# Side-chain swaps in a nanobody against a RelE/StbE toxin

The target was a bacterial addiction module toxin of the RelE/StbE family.

Target sequence: MDSYQISWKASAKKELRKIQPQIIPKIIEVVESLAADPYPNGCKKMAGMSSTYRIRKGKYRIIYSVLKNALIIEIIRVGHRQNIYE

Starting nanobody: QLQLVESGGGLVQAGGSLRLSCTASGSTDIMGWFRQGPGKEREFVASIDLRNGNTYYVDSVKGRFTISRDNAKNTLYLQMNSLKSEDTAVYYCAALSLIGTLVPLHWGKGTRVTVSS

Structure prediction before any mutation:
């Protein structure tokens, strides 16, 4: 199976801009790794949401959808846990 | 695609100053400097958000380093004053583009800074 294409929602880009700059490269690395492995160890399916998952990098969370038919991973939210769920 | 060209590195005595430059070939949203010292991991130095001018510095360089830009030349600067031996590293320019659905992070090839005692 070929790799997925990563697509960032505008809201996720706004959140990324607020993350401490030293962390941004680490977040991008995790997101880009989803293209080859959309269900890595430690990802969790979000209850009540279609094909939506979360994964952690340290104190940070990434929420994404897997659009299997289109081979797209859509990045919905990124940030510190508390900032995402305020 | 987006290219970043660093310059301004060199050998300098402790207490001295250098100014690093990074020219970008296109639009960017956030730019910054990282460095990698001998036997160390790459670490953050400074960044600037080009929309609002907000800057960030790692604590070890606050008051000594200043990040700035020249919009007309599409060039990022790092003015490094009061240099210390621990500032010896290869300095990398980085740029983040937030246009469209992709979020590419670009890196320059680096410029070497050596601070002698």
């Amino acid at each position: 199976m070929d790799s997925y294409q990563i697509s960032w929602k505008a809201s996720a880009k706004k959140e990324l801009r607020k993350i401490q700059p030293q962390i941004i490269p680490k977040i991008i690395e995790v997101v880009e790794s989803l293209a080859a492995d959309p269900y890595p160890n430690g990802c969790k399916k979000m209850a009540g949401m279609s094909s939506t998952y979360r994964i952690r990098k340290g104190k940070y969370r990434i929420i994404y959808s897997v659009l299997k038919n289109a081979l797209i991973i859509e990045i919905i939210r990124v940030g510190h846990r508390q900032n995402i769920y305020e | 695609q987006l290219q970043l060209v660093e310059s301004g590195g060199g050998l300098v005595q402790a207490g001295g100053s250098l100014r690093l430059s990074c020219t970008a070939s296109g639009s960017t949203d956030i730019m910054g400097w990282f460095r990698q010292g001998p036997g160390k991991e790459r670490e953050f130095v400074a960044s600037i958000d080009l929309r609002n001018g907000n800057t960030y510095y790692v604590d070890s360089v606050k008051g000594r380093f200043t990040i700035s830009r020249d919009n007309a030349k599409n060039t990022l600067y790092l003015q490094m004053n009061s240099l210390k031996s621990e500032d010896t590293a290869v300095y990398y320019c980085a740029a983040l583009s937030l246009i469209g659905t992709l979020v590419p992070l670009h890196w320059g090839k680096g410029t070497r800074v050596t601070v002698s005692s």

The site on the toxin combined a strand (Ile6, Ser7, Trp8) with a helical surface bearing basic Lys13 and Arg17, polar Gln22, and nonpolar Leu16, Pro21, Ile24, Pro25 and Ile28. Numbering is sequential along each chain and follows no antibody scheme.

All structures and binding effects here were computed, and none was measured. Each mutant was made from the template, meaning the best nanobody up to that point.

## 1. L105Y

The L105Y swap was predicted to be severely damaging. In the starting design, Leu105 of the binder's CDR3 loop rested against target Pro25 and Ile28. With tyrosine there, the nanobody could not be placed reliably, perhaps because the ring was too large for that spot.

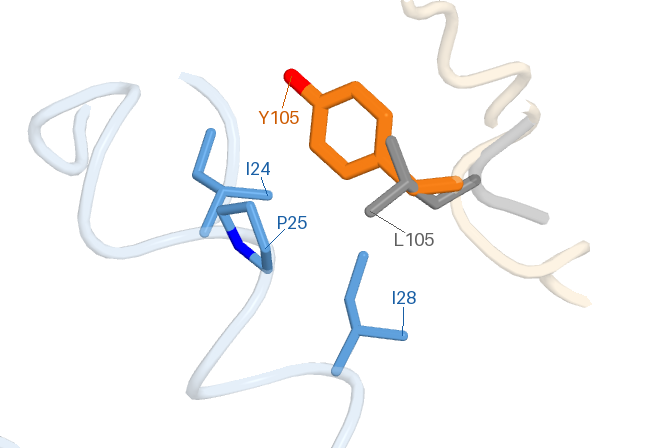
L105Y beside target Ile24, Pro25 and Ile28, with the old side chain in gray, the new one in orange and target residues in blue. These views use one predicted model apiece and draw its polar contacts as dashes; a bond that most other predictions lack is treated as absent in the text.

## 2. D29W+T101L+L105I

Predicted affinity decreased sharply with D29W+T101L+L105I. Binder Asp29 had formed a salt bridge and a backbone hydrogen bond with target Arg17, Thr101 had touched target Ser7 and paired its backbone with Trp8, and Leu105 had covered target Pro25 and Ile28. No dependable complex emerged. Losing the salt bridge was one plausible cause, but the three swaps could not be separated.

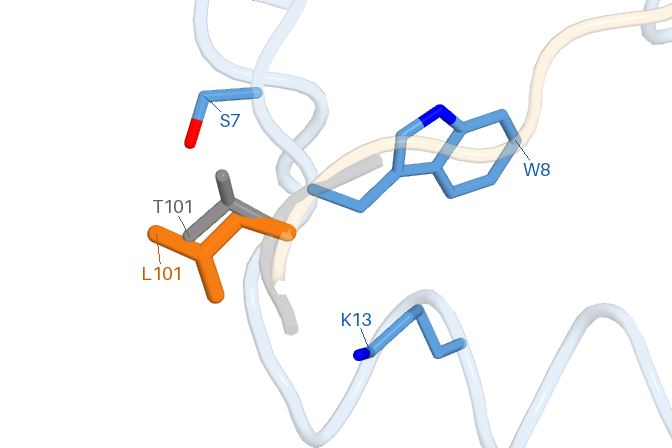
T101L with target Ser7, Trp8 and Lys13.

## 3. L98M

The L98M mutant was predicted to bind better and became the template. Leu98, in CDR3, had leaned on target Arg17 and made a backbone hydrogen bond to Lys13. Methionine gave up that bond but packed against both residues, while binder Leu96 gained contact with target Ile28. A flexible, unbranched side chain may have fitted better along the hydrocarbon stems of lysine and arginine.

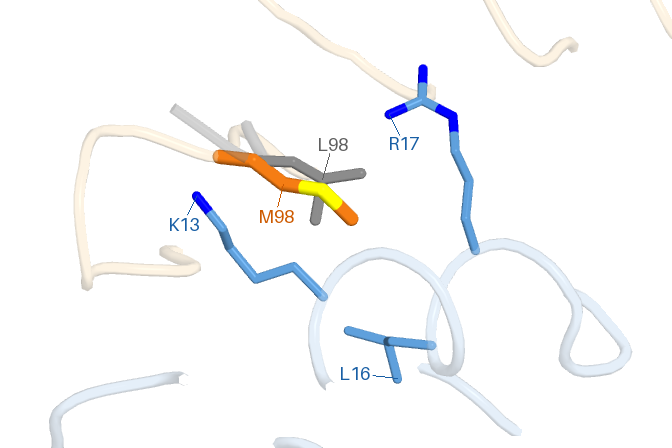
L98M among target Lys13, Leu16 and Arg17.

## 4. V103T

With V103T, predicted binding was greatly reduced. Binder Val103 had nestled against target Trp8 and Lys13, whereas threonine hydrogen-bonded to target Glu32 instead. Target Arg17 also lost its backbone hydrogen bond with binder Asp29 and its salt bridge with Asp49, and binder Thr101 left target Ser7. Since valine and threonine are close in shape, polarity was the likely problem, and the new hydrogen bond did not compensate.

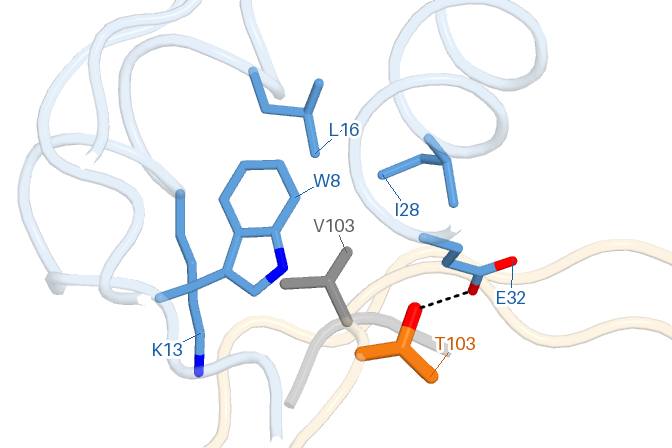
V103T with target Trp8, Lys13, Leu16, Ile28 and Glu32.

## 5. L105N

The L105N mutant was predicted to bind far worse. Leucine's contacts with target Pro25 and Ile28 gave way to an uncertain binding mode. Those nonpolar side chains offer an amide no hydrogen-bond partner, but tyrosine had failed here too, suggesting that both shape and hydrophobicity mattered.

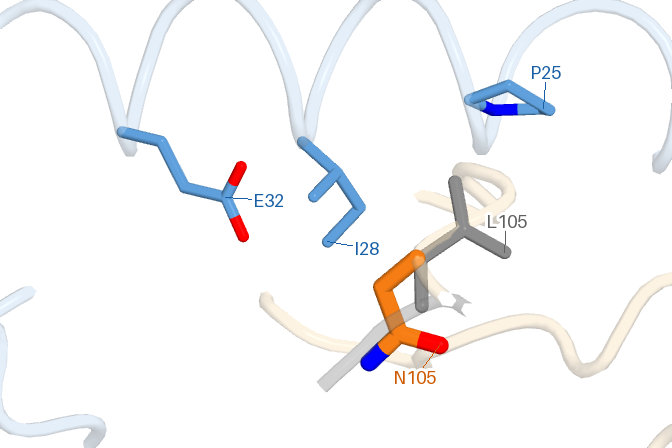
L105N laid onto the template's pose, near target Pro25, Ile28 and Glu32.

## 6. Y56K+T101V+L102D

Together, Y56K+T101V+L102D were predicted to be highly damaging. In the template, binder Tyr56 lay against target Pro21, Thr101 met the target strand at Ser7 and Trp8, and Leu102 only grazed target Ile6. The mutant had no trustworthy placement. Two new charges beside nonpolar target residues may have been costly, though no single swap could be blamed.

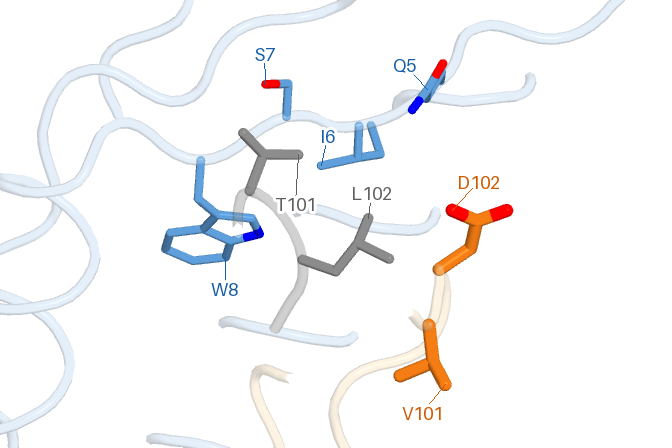
T101V+L102D laid onto the template's pose, beside target Gln5, Ile6, Ser7 and Trp8.

## 7. R51L+N54V+T55I

Predicted affinity increased with R51L+N54V+T55I, and all three CDR2 swaps were carried forward. Binder Arg51 had pressed against target Arg17, bringing two positive charges together. Leucine kept the contact without the charge. Positions 54 and 55 had no lasting target contact before or after. Elsewhere, binder Leu96 reached target Ile24, while binder Ile30 eased away from Arg17. Relief of repulsion was the simplest explanation, although R51L was never tested alone.

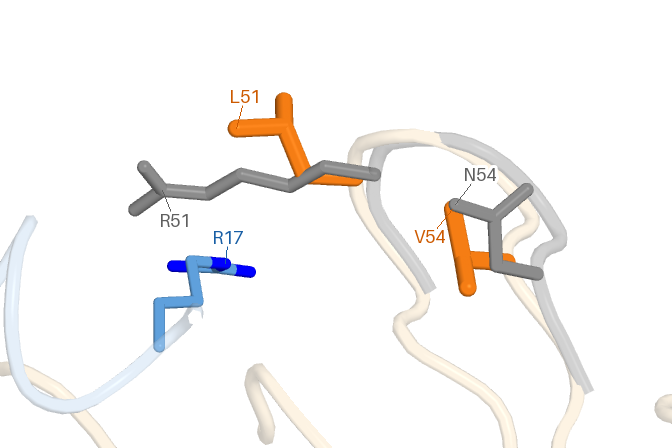
R51L+N54V shown with target Arg17.

## 8. I30Y

I30Y caused a large decrease in predicted affinity. Ile30, in CDR1, only brushed target Arg17 in this template, yet the tyrosine mutant yielded no convincing complex. So slight a contact did not explain the loss, and the larger ring may instead have disturbed the binder's own loops.

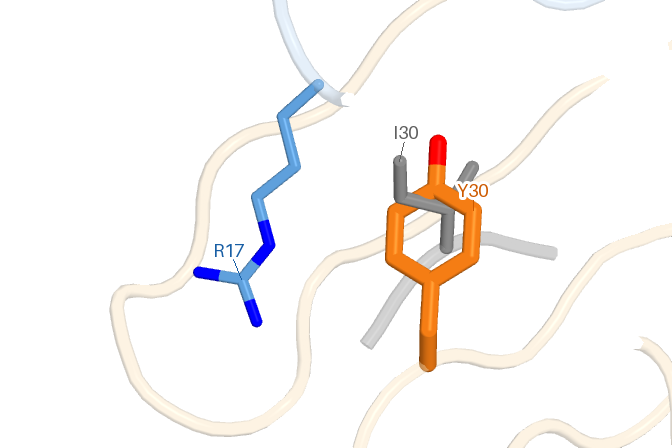
I30Y next to target Arg17.

## 9. L96G+G100P+L105V

The mutant L96G+G100P+L105V was predicted to bind much worse. Binder Leu96 and Leu105 had together covered target Ile24, Pro25 and Ile28, and Gly100 had made a backbone hydrogen bond to target Lys13. The new arrangement could not be modelled with confidence. Glycine and valine remove nonpolar surface and proline restricts the backbone, so any of the three could have contributed.

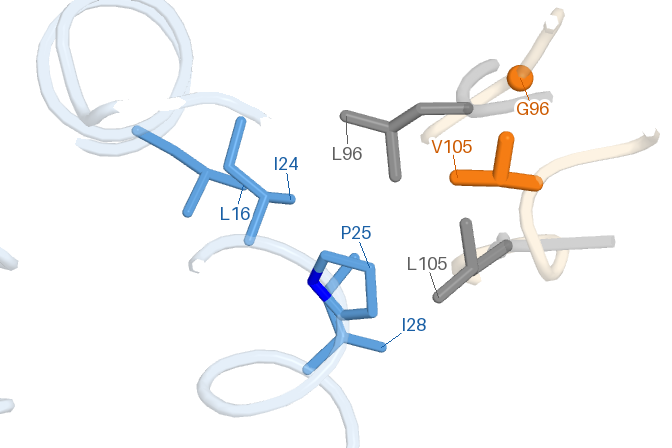
L96G+L105V with target Leu16, Ile24, Pro25 and Ile28.

## 10. S97V

Predicted binding was strongly reduced by S97V. Binder Ser97 had no persistent contact with the toxin, and the mutant's position on the target was unresolved, so the contacts gave no explanation. The small polar residue may have supported the shape of CDR3.

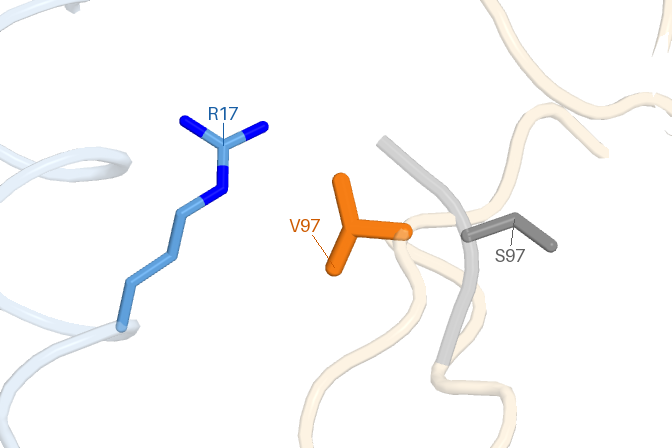
S97V shown with target Arg17.

## 11. D29K+G100L+L105V

The combination D29K+G100L+L105V was predicted to be very damaging. Binder Asp29 had held target Arg17 through a salt bridge, packing and a backbone hydrogen bond, Gly100 had bonded to target Lys13, and Leu105 had met target Pro25 and Ile28. No reliable pose remained. Lysine probably repelled Arg17 and valine may have been too short, but their separate effects were unknown.

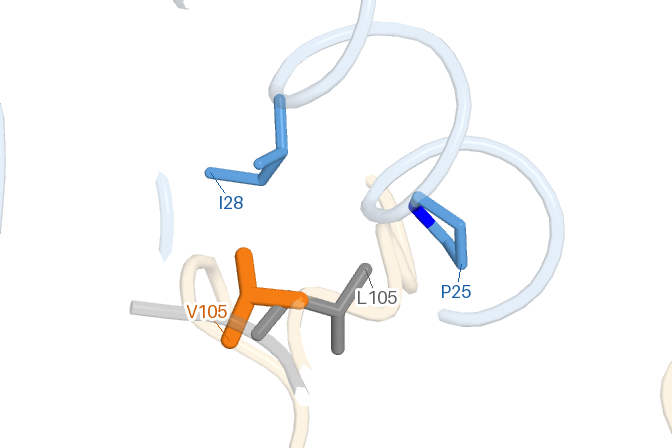
L105V laid onto the template's pose, by target Pro25 and Ile28.

## 12. L50N

L50N left predicted binding essentially unchanged, and the template kept its leucine. Neither side chain at this CDR2 position engaged the toxin steadily, which was probably why a polar replacement mattered so little.

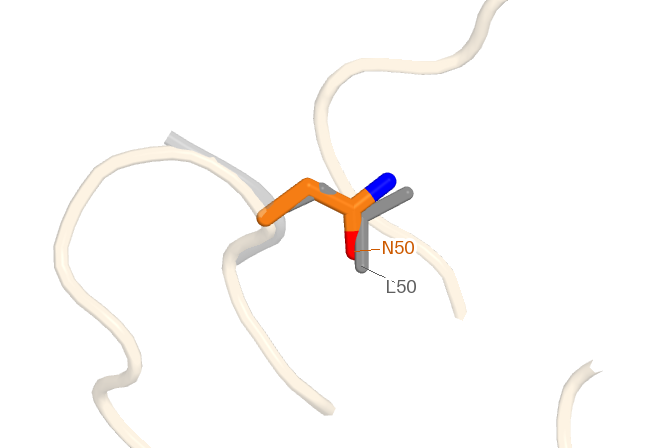
L50N, with no target residue near enough to be drawn.

## 13. M98W

With M98W, predicted affinity decreased steeply. Tryptophan touched target Lys13 and Arg17 just as methionine had, so the contact partners alone did not account for the result. Leucine and tryptophan had both done worse than methionine, hinting that this position suited a slender, flexible chain over a branched or bulky one.

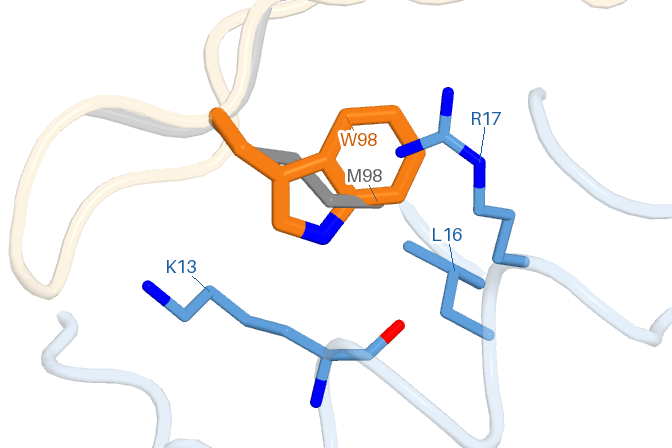
M98W among target Lys13, Leu16 and Arg17.

## 14. P104S

The P104S swap was predicted to be advantageous and joined the template. Neither proline nor serine made sustained contact with the toxin. However, binder Ile30 regained its packing against target Arg17, and Met98 extended to target Leu16. The benefit seemed indirect: removing the proline ring may have let CDR3 settle more closely on the helical surface.

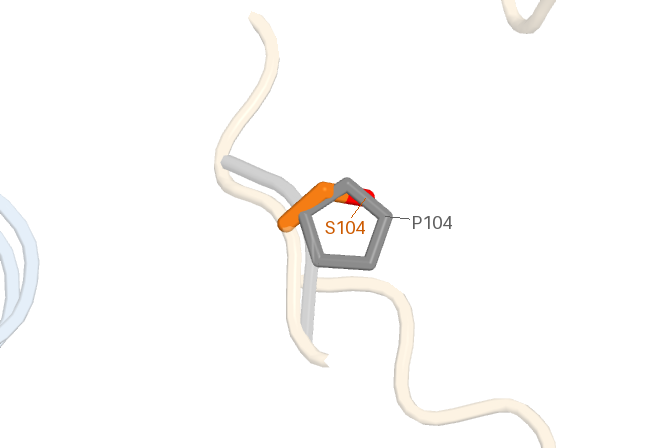
P104S, with no target residue within drawing range.

## 15. S47G+Y56H+G100R

S47G+Y56H+G100R was predicted to be tolerated, with no clear gain, and was not kept. Glycine lost the contact that binder Ser47 had made with target Pro21, while histidine preserved the one made by Tyr56. Binder Arg100 retained the backbone hydrogen bond to target Lys13, but the salt bridge from binder Asp29 to target Arg17 disappeared. These losses were either minor or offset within the mutant.

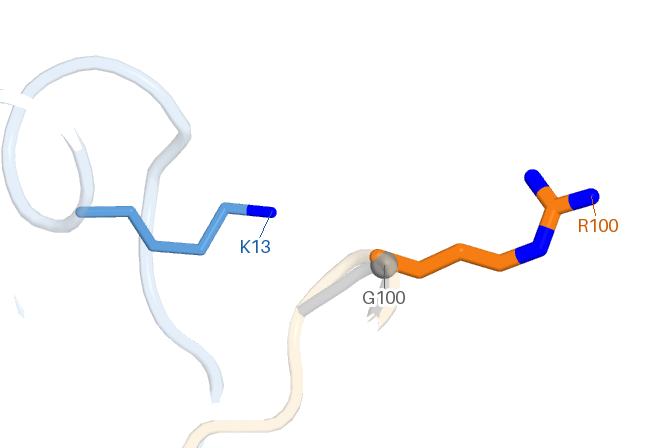
The G100R swap of the triple mutant, beside target Lys13.

## 16. G100R

For G100R alone, predicted binding was about the same, so the template stayed as it was. The hydrogen bond to target Lys13 again survived. Because it ran through the backbone, it presumably did not require glycine, and the arginine's charge may have pointed away from the lysine.

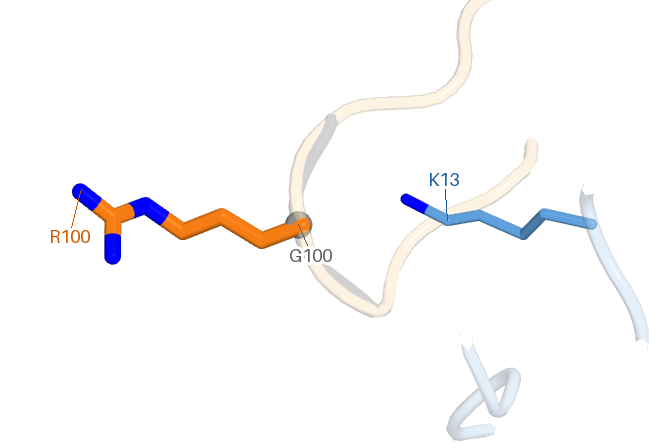
G100R on its own, beside target Lys13.

## The resulting design

The best design was mutant 14, carrying R51L+N54V+T55I+L98M+P104S. It was predicted to bind far better than the starting nanobody, and its interface was modelled with confidence.

Final sequence: QLQLVESGGGLVQAGGSLRLSCTASGSTDIMGWFRQGPGKEREFVASIDLLNGVIYYVDSVKGRFTISRDNAKNTLYLQMNSLKSEDTAVYYCAALSMIGTLVSLHWGKGTRVTVSS

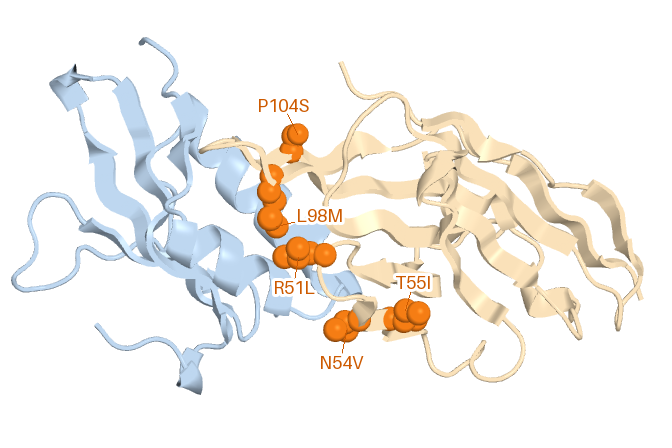
The whole final complex, with the target in pale blue, the binder in pale orange and side chains that differ from the start as orange spheres.

## What this target wants

Around target Arg17, the predictions favored acidic and nonpolar binder residues: Asp29 and Asp49 for salt bridges, and Ile30 and Leu51 for packing. In CDR3 they favored moderately sized hydrophobic side chains. Binder Met98 lay across target Lys13, Leu16 and Arg17, Leu96 against target Leu16, Ile24 and Ile28, Val103 against target Trp8 and Lys13, and Leu105 on target Pro25.

Backbone hydrogen bonds tied binder Gly100 and Thr101 to target Lys13 and Trp8, respectively. Binder Phe44, Ser47 and Tyr56 covered target Pro21, and Phe34 and Trp107 covered Pro25, although none of these five was varied alone.

The predictions argued against large aromatic rings at binder positions 30, 98 and 105, polar replacements at 103 and 105, and valine at 97. Combined swaps also suggested avoiding positive charge near target Arg17. Every mutant that replaced Leu105 fared far worse, whereas asparagine at 50 and arginine at 100 were tolerated, and serine was favored over proline at 104.